A binder for this site has to satisfy two kinds of chemistry at once: a helix bearing exposed acidic and polar side chains, and a neighbouring hydrophobic patch formed by helices, strands and loops. The target is an antibiotic biosynthesis monooxygenase from Bacillales, and the binder is a nanobody.

Target sequence: MHIIHAHIHVKEEKRDAFLEEVKPLITGSQAEEGNITYRLYEDTEAPNQFVMLEEWVDQKAIDIHNETEHFKNFGKKAKDYFKQAPEVKVFAVTEQ

Starting nanobody: QVQLVETGGGLVQAGGSLRLSCAASGSTISTYYMGWFRQAPGKEREFVATISGSGTFTYYADSVKGRFTISRDNGKNMVYLQMHSLKPEDTAIYYCAAALQAFWLDPDSFQYWGQGTQVTVSS

Predicted starting complex, target first:
Amino acid sequence: MHIIHAHIHVKEEKRDAFLEEVKPLITGSQAEEGNITYRLYEDTEAPNQFVMLEEWVDQKAIDIHNETEHFKNFGKKAKDYFKQAPEVKVFAVTEQ
Amino acid sequence: QVQLVETGGGLVQAGGSLRLSCAASGSTISTYYMGWFRQAPGKEREFVATISGSGTFTYYADSVKGRFTISRDNGKNMVYLQMHSLKPEDTAIYYCAAALQAFWLDPDSFQYWGQGTQVTVSS
């Protein structure tokens, strides 16, 4: 299993547009066969600072996700919404 | 913190072959799109090939399709570019690059770069 934390900093004036545009990404990603979890969380003490928490069965599932239209379409628009490039961390984990 | 080091460049006659290697350190590269780019003197850096983290998806510039093959060995943290049927126009510095997946997987959005290896193809 692979866990991804994508830390996202959204421009204050772009918050509503981001939250609308991220919906197809979330819905499409949750429908992928290899997806376990795909959820957006916001820091309760830091508005417009989000993390996408993702869980995938393996790296091949992540590769397939990165090739989807819902991922590519969001990626093309993301620069307009973000203060900075997302900070992404990936963890390969074993069952306990 | 990914560090990339290219090897395998050199002088080769037209029609010849070379294999470039890229050794990664500092982190495992299994989650990164890995790519090869090249830059000839006086020209802008251009895309050559990319490979997905698992190796499932590969992409090539039209100018190298059928002649070059990108591959990876995630167990050794290595990426390769096998080059066949080399032409004088393939002469360039070749760079290994890495793109963290997520929202920035545009072919032009590579975060980490090696220092390059020279390939010279004589006629």
């Amino acid at each position: 299993m692979h866990i991804i934390h994508a830390h996202i900093h959204v421009k204050e004036e772009k918050r509503d547009a981001f939250l609308e545009e991220v919906k197809p990404l979330i819905t499409g990603s949750q429908a992928e066969e290899g997806n376990i979890t795909y959820r957006l969380y916001e820091d309760t003490e830091a508005p417009n600072q989000f993390v996408m928490l993702e869980e995938w069965v393996d790296q091949k599932a992540i590769d397939i996700h990165n090739e989807t239209e819902h991922f590519k379409n969001f990626g093309k628009k993301a620069k307009d919404y973000f203060k900075q490039a997302p900070e992404v961390k990936v963890f390969a984990v074993t069952e306990q | 913190q990914v560090q990339l080091v290219e090897t395998g460049g050199g002088l080769v006659q037209a029609g010849g072959s070379l294999r470039l290697s890229c050794a990664a350190s500092g982190s495992t590269i299994s989650t990164y799109y890995m790519g090869w780019f090249r830059q000839a003197p006086g020209k802008e850096r251009e895309f050559v090939a990319t490979i997905s983290g698992s190796g499932t998806f590969t992409y090539y510039a039209d100018s190298v399709k059928g002649r070059f093959t990108i591959s990876r060995d995630n167990g050794k943290n290595m990426v390769y570019l096998q080059m066949h049927s080399l032409k004088p126009e393939d002469t360039a510095i070749y760079y290994c690059a890495a793109a963290l997946q997520a929202f920035w997987l545009d072919p032009d959005s590579f975060q980490y770069w090696g220092q390059g290896t020279q390939v010279t193809v004589s006629s």

All structures here are models, and every effect on binding is predicted from them rather than measured. Numbering runs sequentially along each chain, not by an antibody scheme. Replaced residues always belong to the binder, and the residues they contact belong to the target. Each design is built on and compared with the current lead, initially the starting nanobody.

Are Ser30 to Leu and Phe57 to Asn expected to enhance or reduce affinity? Ser30 in CDR1 grazes target Gln59, while Phe57 in CDR2 rests on Asp63, Ile64 and Glu67.

Result: Expected to reduce it. The model finds no reliable pose. Losing the ring that covers the helix is a plausible cause, but the two replacements are not separated.

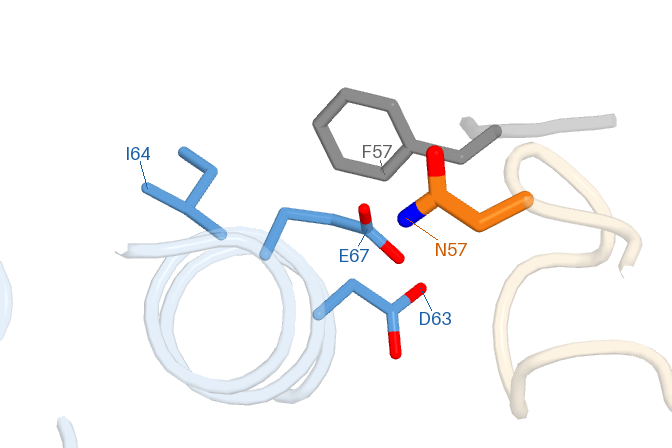
Phe57 to Asn near Asp63, Ile64 and Glu67, with the old side chain gray, the new one orange and target residues blue. These views use one predicted model apiece and draw its polar contacts as dashes; the discussion ignores those that don't recur across predictions.

Would a Phe103 to Trp design be preferred over the current lead? This CDR3 residue sits among target Ile8, Leu25, Phe74, Phe82 and Pro86.

Result: No; neither is predicted to bind better. Trp keeps those contacts and adds Ala6 and Met52, so the patch seems to have room for a larger ring without rewarding it.

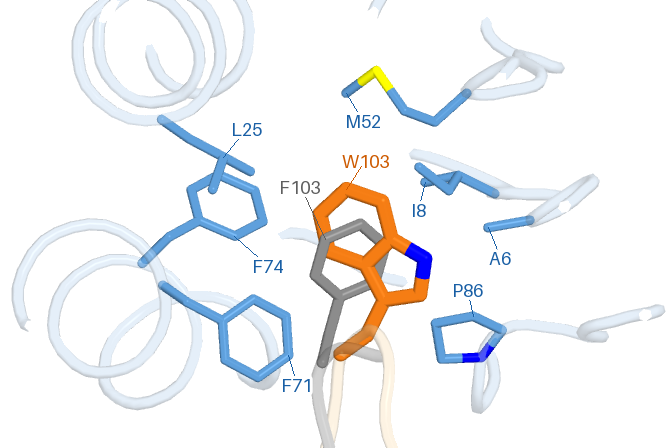
Phe103 to Trp among target residues including Ile8, Leu25 and Phe74.

Do Ser30 to Ile and Tyr59 to His make a weaker binder? Ser30 brushes target Gln59, and Tyr59 in CDR2 lies against Glu67 and hydrogen-bonds to it.

Result: No, predicted binding is about the same. Ile30 remains peripheral, and His59 keeps the hydrogen bond, which may be enough despite reduced packing.

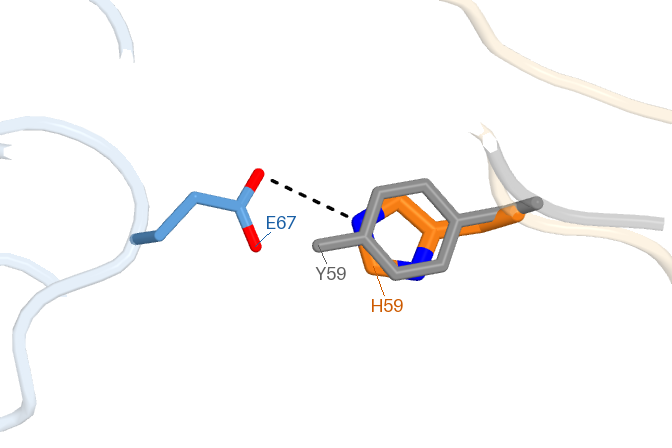
Tyr59 to His beside target Glu67.

What happens to affinity when Ala102 to Val is introduced? Ala102 in CDR3 leans on target Val88.

Result: Predicted affinity holds steady. Val leaves Val88 and only skims Phe71, suggesting that the original contact contributes little.

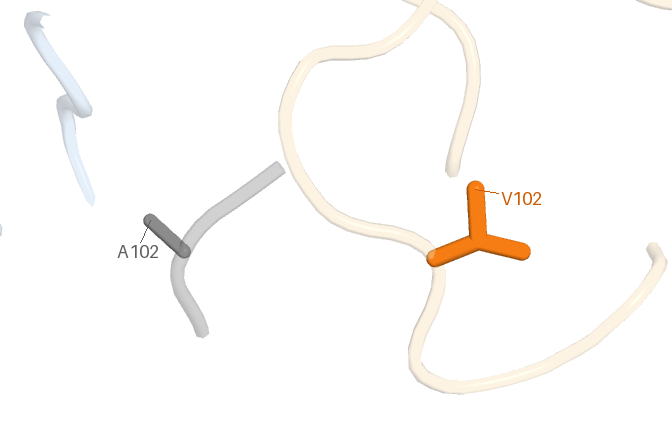
Ala102 to Val, with the old binder overlaid on the new pose and no target residue close enough to draw.

Is Gly53 to Thr expected to raise or lower affinity? The backbone of this CDR2 glycine hydrogen-bonds to target Asp63.

Result: Expected to lower it. No dependable pose emerges. A branched side chain may be too bulky where the loop runs so close to the helix.

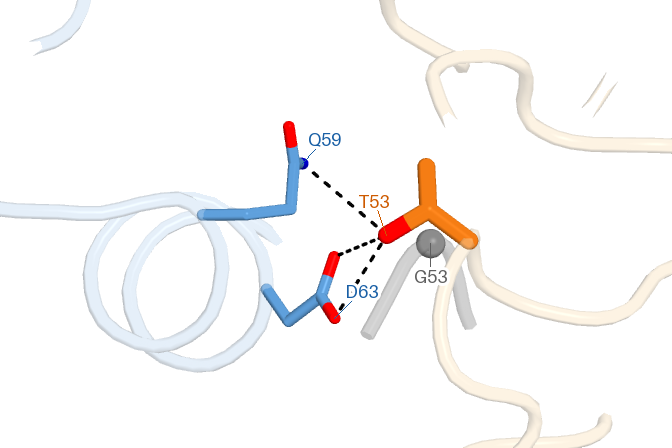
Gly53 to Thr near target Gln59 and Asp63.

Would a design with Ala102 to Leu and Phe103 to Arg engage the target better than the current lead? Ala102 touches Val88, and Phe103 occupies the hydrophobic patch.

Result: No; the two are predicted to bind about equally. The pose shifts, with Leu102 just reaching Asn66 and Phe71. Arg103 forms a salt bridge with Glu67 but nears the like charge of Lys72. The new ion pair may offset the lost packing.

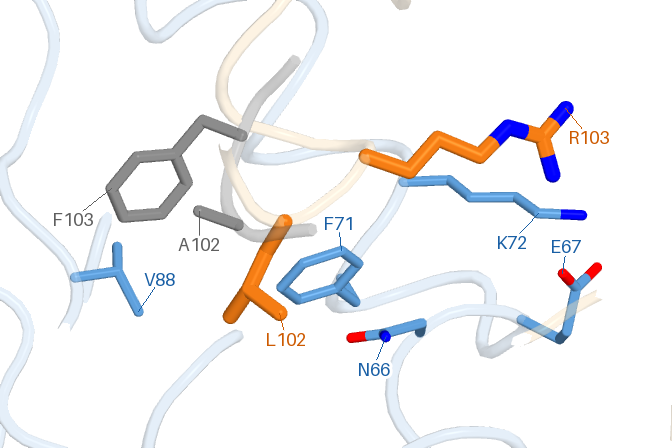
Ala102 to Leu and Phe103 to Arg near target Asn66, Glu67, Phe71 and Lys72, with the old binder overlaid on the new pose.

Does Ser52 to Gly weaken the binder? Ser52 in CDR2 nestles against target Asp63 and hydrogen-bonds to it.

Result: Yes, it is predicted to be weaker. The model cannot place the binder confidently. Glycine removes a hydroxyl suited to the carboxylate and may also loosen the loop.

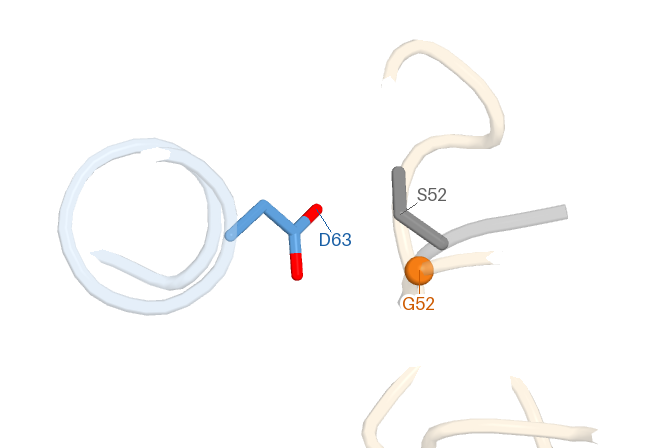
Ser52 to Gly beside target Asp63.

How does affinity respond to Gln101 to Tyr with Trp104 to Met? In CDR3, Gln101 contacts target Ile62 and hydrogen-bonds to Asn66, while Trp104 covers Lys79, Ala85 and Pro86.

Result: It is predicted to stay level. Tyr101 settles on Phe71 and Val88, and Met104 makes only glancing contact with Glu67. The new aromatic packing may compensate for what is lost.

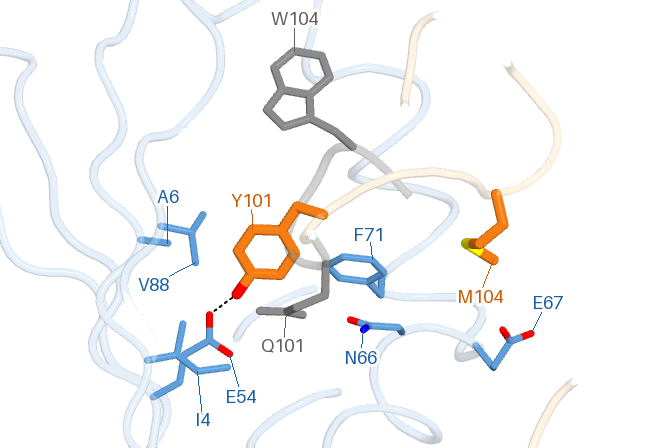
Gln101 to Tyr and Trp104 to Met, with target residues including Glu67, Phe71 and Val88.

Are Leu100 to Val and Phe103 to Tyr expected to help or hurt affinity? Leu100 in CDR3 rests on target Val88, and Phe103 lies against Ile8, Leu25, Phe74, Phe82 and Pro86.

Result: Expected to do neither. Val100 has no consistent contact, while Tyr103 stays in the patch and hydrogen-bonds to target Glu54. These effects may cancel, or both may be small.

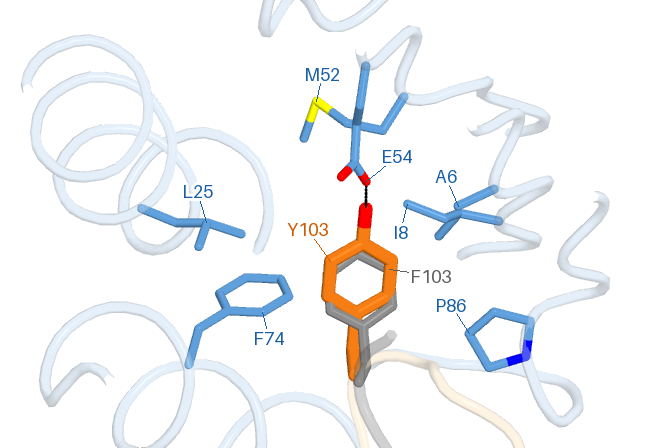
Phe103 to Tyr near target Ile8, Glu54, Phe74 and Pro86.

Would Ser52 to Thr with Ser54 to Glu be preferred over the current lead? Both CDR2 serines hydrogen-bond to target Asp63, and Ser54 also touches Gln59 and Lys60.

Result: No, the current lead is predicted to bind far better. This design has no reliable pose. Glu54 probably brings a repelling charge to Asp63, though crowding by Thr52 could contribute too.

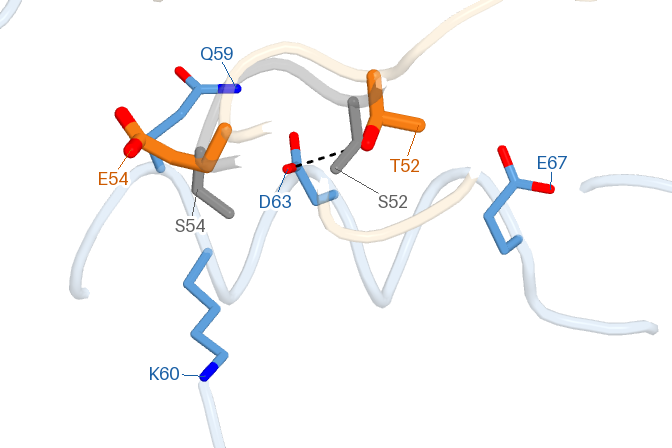
Ser52 to Thr and Ser54 to Glu near target Gln59, Lys60, Asp63 and Glu67.

Do Gly53 to Ala and Tyr59 to His make a weaker binder? Gly53 meets target Asp63 through a backbone hydrogen bond, and Tyr59 both packs and hydrogen-bonds with Glu67.

Result: No, a stronger one by prediction, and it becomes the current lead. The pose shifts, both hydrogen bonds survive, and Ala53 gains contact with target Gln59. A methyl may fit where threonine does not. His59 appeared earlier in a neutral pair, which points toward Ala53 without isolating it.

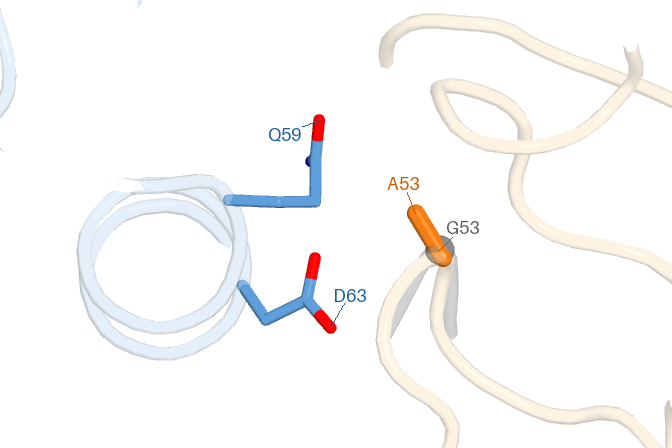
Gly53 to Ala beside target Gln59 and Asp63.

What happens to affinity with Ser54 to Thr? In the current lead, Ser54 hydrogen-bonds to target Asp63 through both backbone and side chain.

Result: Predicted affinity rises, and Thr54 is carried forward. It keeps both bonds and adds packing against Gln59 and Asp63. The extra methyl probably improves the fit while the hydroxyl still serves the carboxylate.

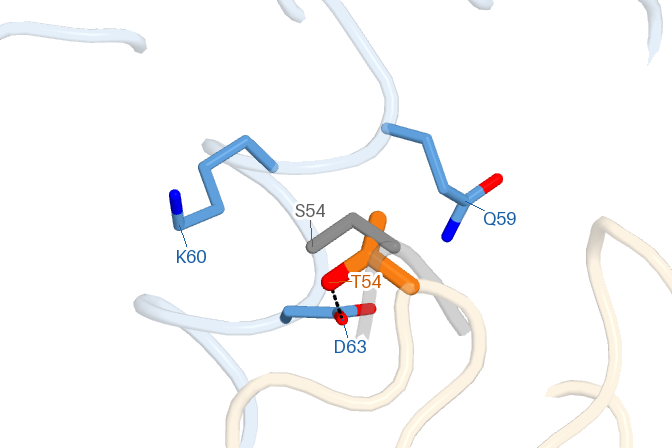
Ser54 to Thr near target Gln59, Lys60 and Asp63.

Is Leu100 to Val, on its own, expected to enhance or reduce affinity? Leu100 now spans target Val88, Lys89 and Val90.

Result: Expected to do neither. Val retains only Val88, and binder Trp104 loses Ala78 and Lys79. The longer reach along this strand appears dispensable.

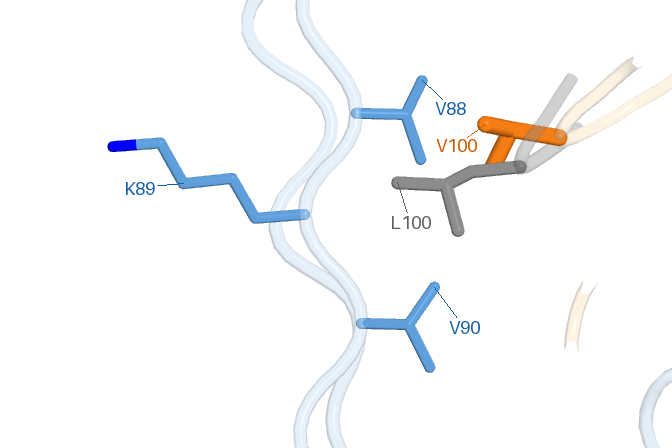
Leu100 to Val beside target Val88, Lys89 and Val90.

Would a Phe103 to Ser design be favored over the current lead? Phe103 now sits against target Phe71, Phe74, Gly75 and Pro86.

Result: No; predicted binding is similar. Ser makes no lasting contact, and binder Trp104 loses some packing too. The contacts do not explain why so much loss costs so little.

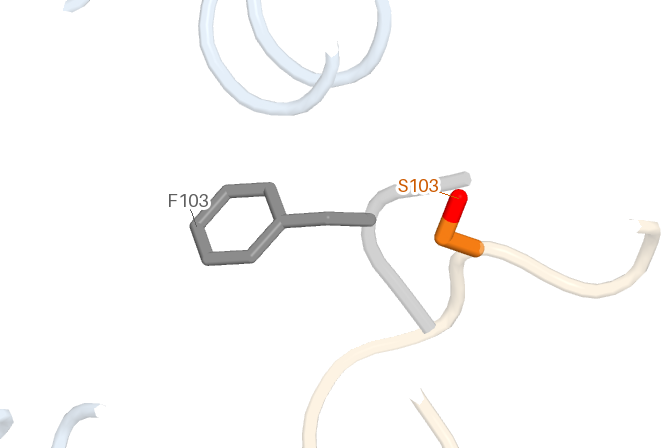
Phe103 to Ser, with the old binder overlaid on the new pose and no target residue near enough to show.

Do Phe57 to Tyr and Phe103 to Trp weaken the binder? Phe57 covers target Asp63, Ile64 and Glu67, and Phe103 contacts Phe71, Phe74, Gly75 and Pro86.

Result: No, they are predicted to strengthen it, and both join the current lead. Tyr57 keeps the same partners, and Trp103 extends to Leu25 and Phe82. Binder Gln101 gains a hydrogen bond to Asn66, while Ala53 loses its bond to Asp63. Fuller packing may help, but Trp103 alone was neutral in the starting nanobody, so neither replacement can take sole credit.

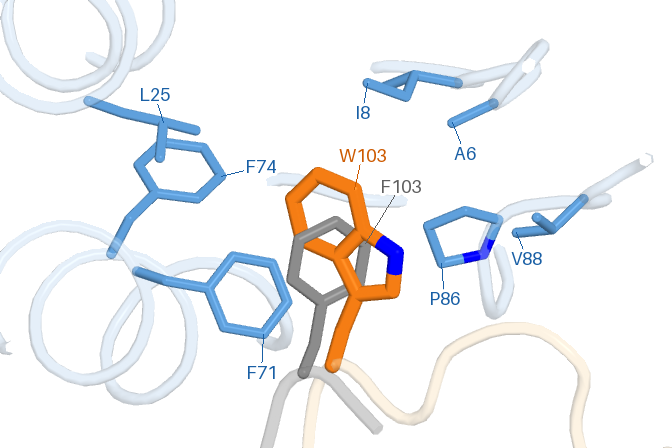
Phe103 to Trp among target residues including Leu25, Phe71, Phe74 and Pro86.

What becomes of affinity with His59 to Arg and Gln101 to Asn? His59 touches and hydrogen-bonds to target Glu67, while Gln101 bonds to Asn66 and rests on Phe71 and Val88.

Result: Predicted affinity falls sharply. Arg59 forms a salt bridge with Glu67 but approaches Lys72, and Asn101 only brushes Ala85, Pro86 and Val88. Charge repulsion and the lost Gln101 contacts may both be involved.

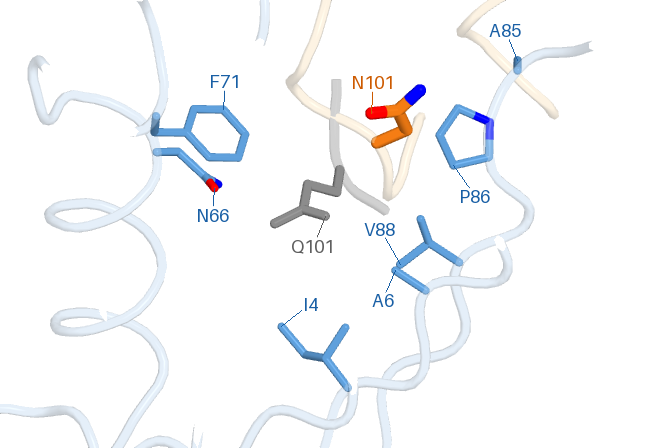
Gln101 to Asn with target residues including Asn66, Phe71, Pro86 and Val88.

Are Ala53 to Gly and Thr54 to Phe expected to raise or lower affinity? Both residues touch target Gln59, and Thr54 also packs on Asp63 and hydrogen-bonds to it twice.

Result: Expected to lower it greatly. Each new residue makes just a backbone bond to Asp63. Losing the hydroxyl and the snug packing together probably explains the drop.

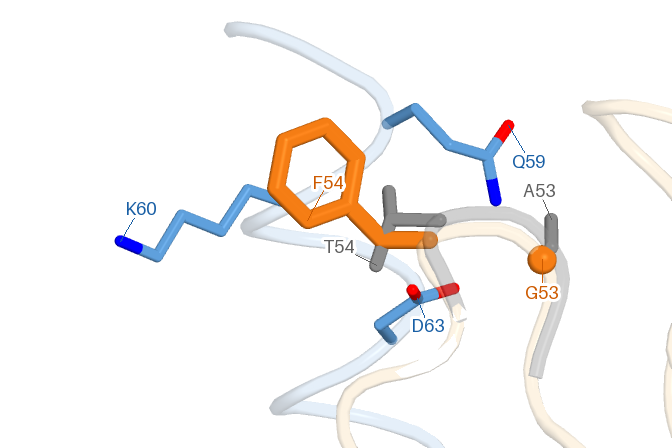
Ala53 to Gly and Thr54 to Phe near target Gln59, Lys60 and Asp63.

Would Gln101 to Asn alone be preferred over the current lead? Gln101 links target Asn66, by a hydrogen bond, with Phe71 and Val88, by packing.

Result: No, the current lead is predicted to bind better. Asn keeps only Val88 and is probably too short to reach Asn66 or Phe71, the latter of which the tolerated Tyr101 did contact. The loss is smaller than with Arg59 present, suggesting that Arg59 carried its own cost.

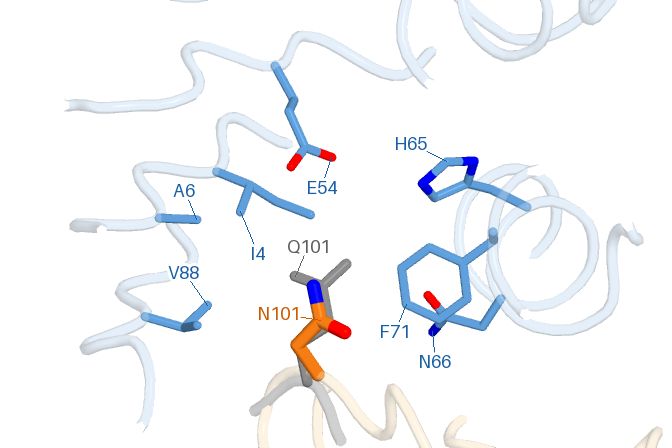
Gln101 to Asn with target residues including Asn66, Phe71 and Val88.

Does Tyr33 to Arg make a weaker binder? In the current lead, this CDR1 tyrosine makes only faint contact with target Asn66 and Glu67.

Result: No, it is predicted to make a stronger one, and Arg33 is kept. It forms a salt bridge with Glu67, and binder Trp104 gains contact with Gln84. Unlike Arg59 or Arg103, it shows no close approach to Lys72, which may let the ion pair pay off.

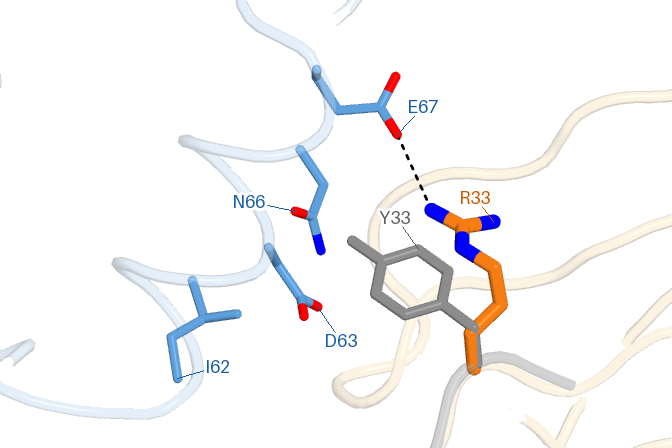
Tyr33 to Arg near target Ile62, Asp63, Asn66 and Glu67.

That design is the best overall, with a confidently modelled interface and far better predicted binding than the start. It carries Arg33, Ala53, Thr54, Tyr57, His59 and Trp103.

Final sequence: QVQLVETGGGLVQAGGSLRLSCAASGSTISTYRMGWFRQAPGKEREFVATISATGTYTHYADSVKGRFTISRDNGKNMVYLQMHSLKPEDTAIYYCAAALQAWWLDPDSFQYWGQGTQVTVSS

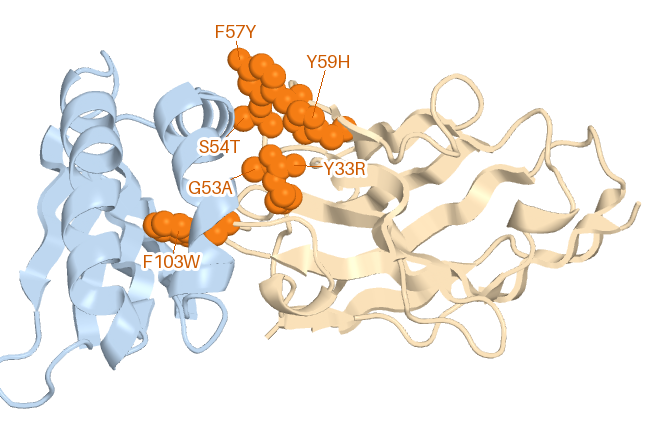
The whole final complex, with the target pale blue, the binder pale orange and side chains that differ from the start as orange spheres.

The predictions favor a close, polar fit to the target's acidic helix. Asp63 is best served by small hydroxyl-bearing residues, Ser52 and Thr54, with Ala53 between them against Gln59. Glu67 suits a positive charge from position 33 and a hydrogen-bond partner at 59, with an aromatic ring at 57 covering the helix. Position 101 needs enough reach, which Gln supplies by touching both Asn66 and Phe71.

Trp103 and Trp104 cover the hydrophobic patch, and binder Asp106, never varied, pairs with target Lys79. Yet positions 100, 102 and 103 tolerate substantial change, so more hydrophobic contact is not reliably rewarded. The predictions argue against Gly at 52, Thr at 53 and Asn at 101. Less certainly, because they appear only in pairs, they disfavor an acidic or bulky residue at 54, Asn at 57, and Arg at 59 near target Lys72.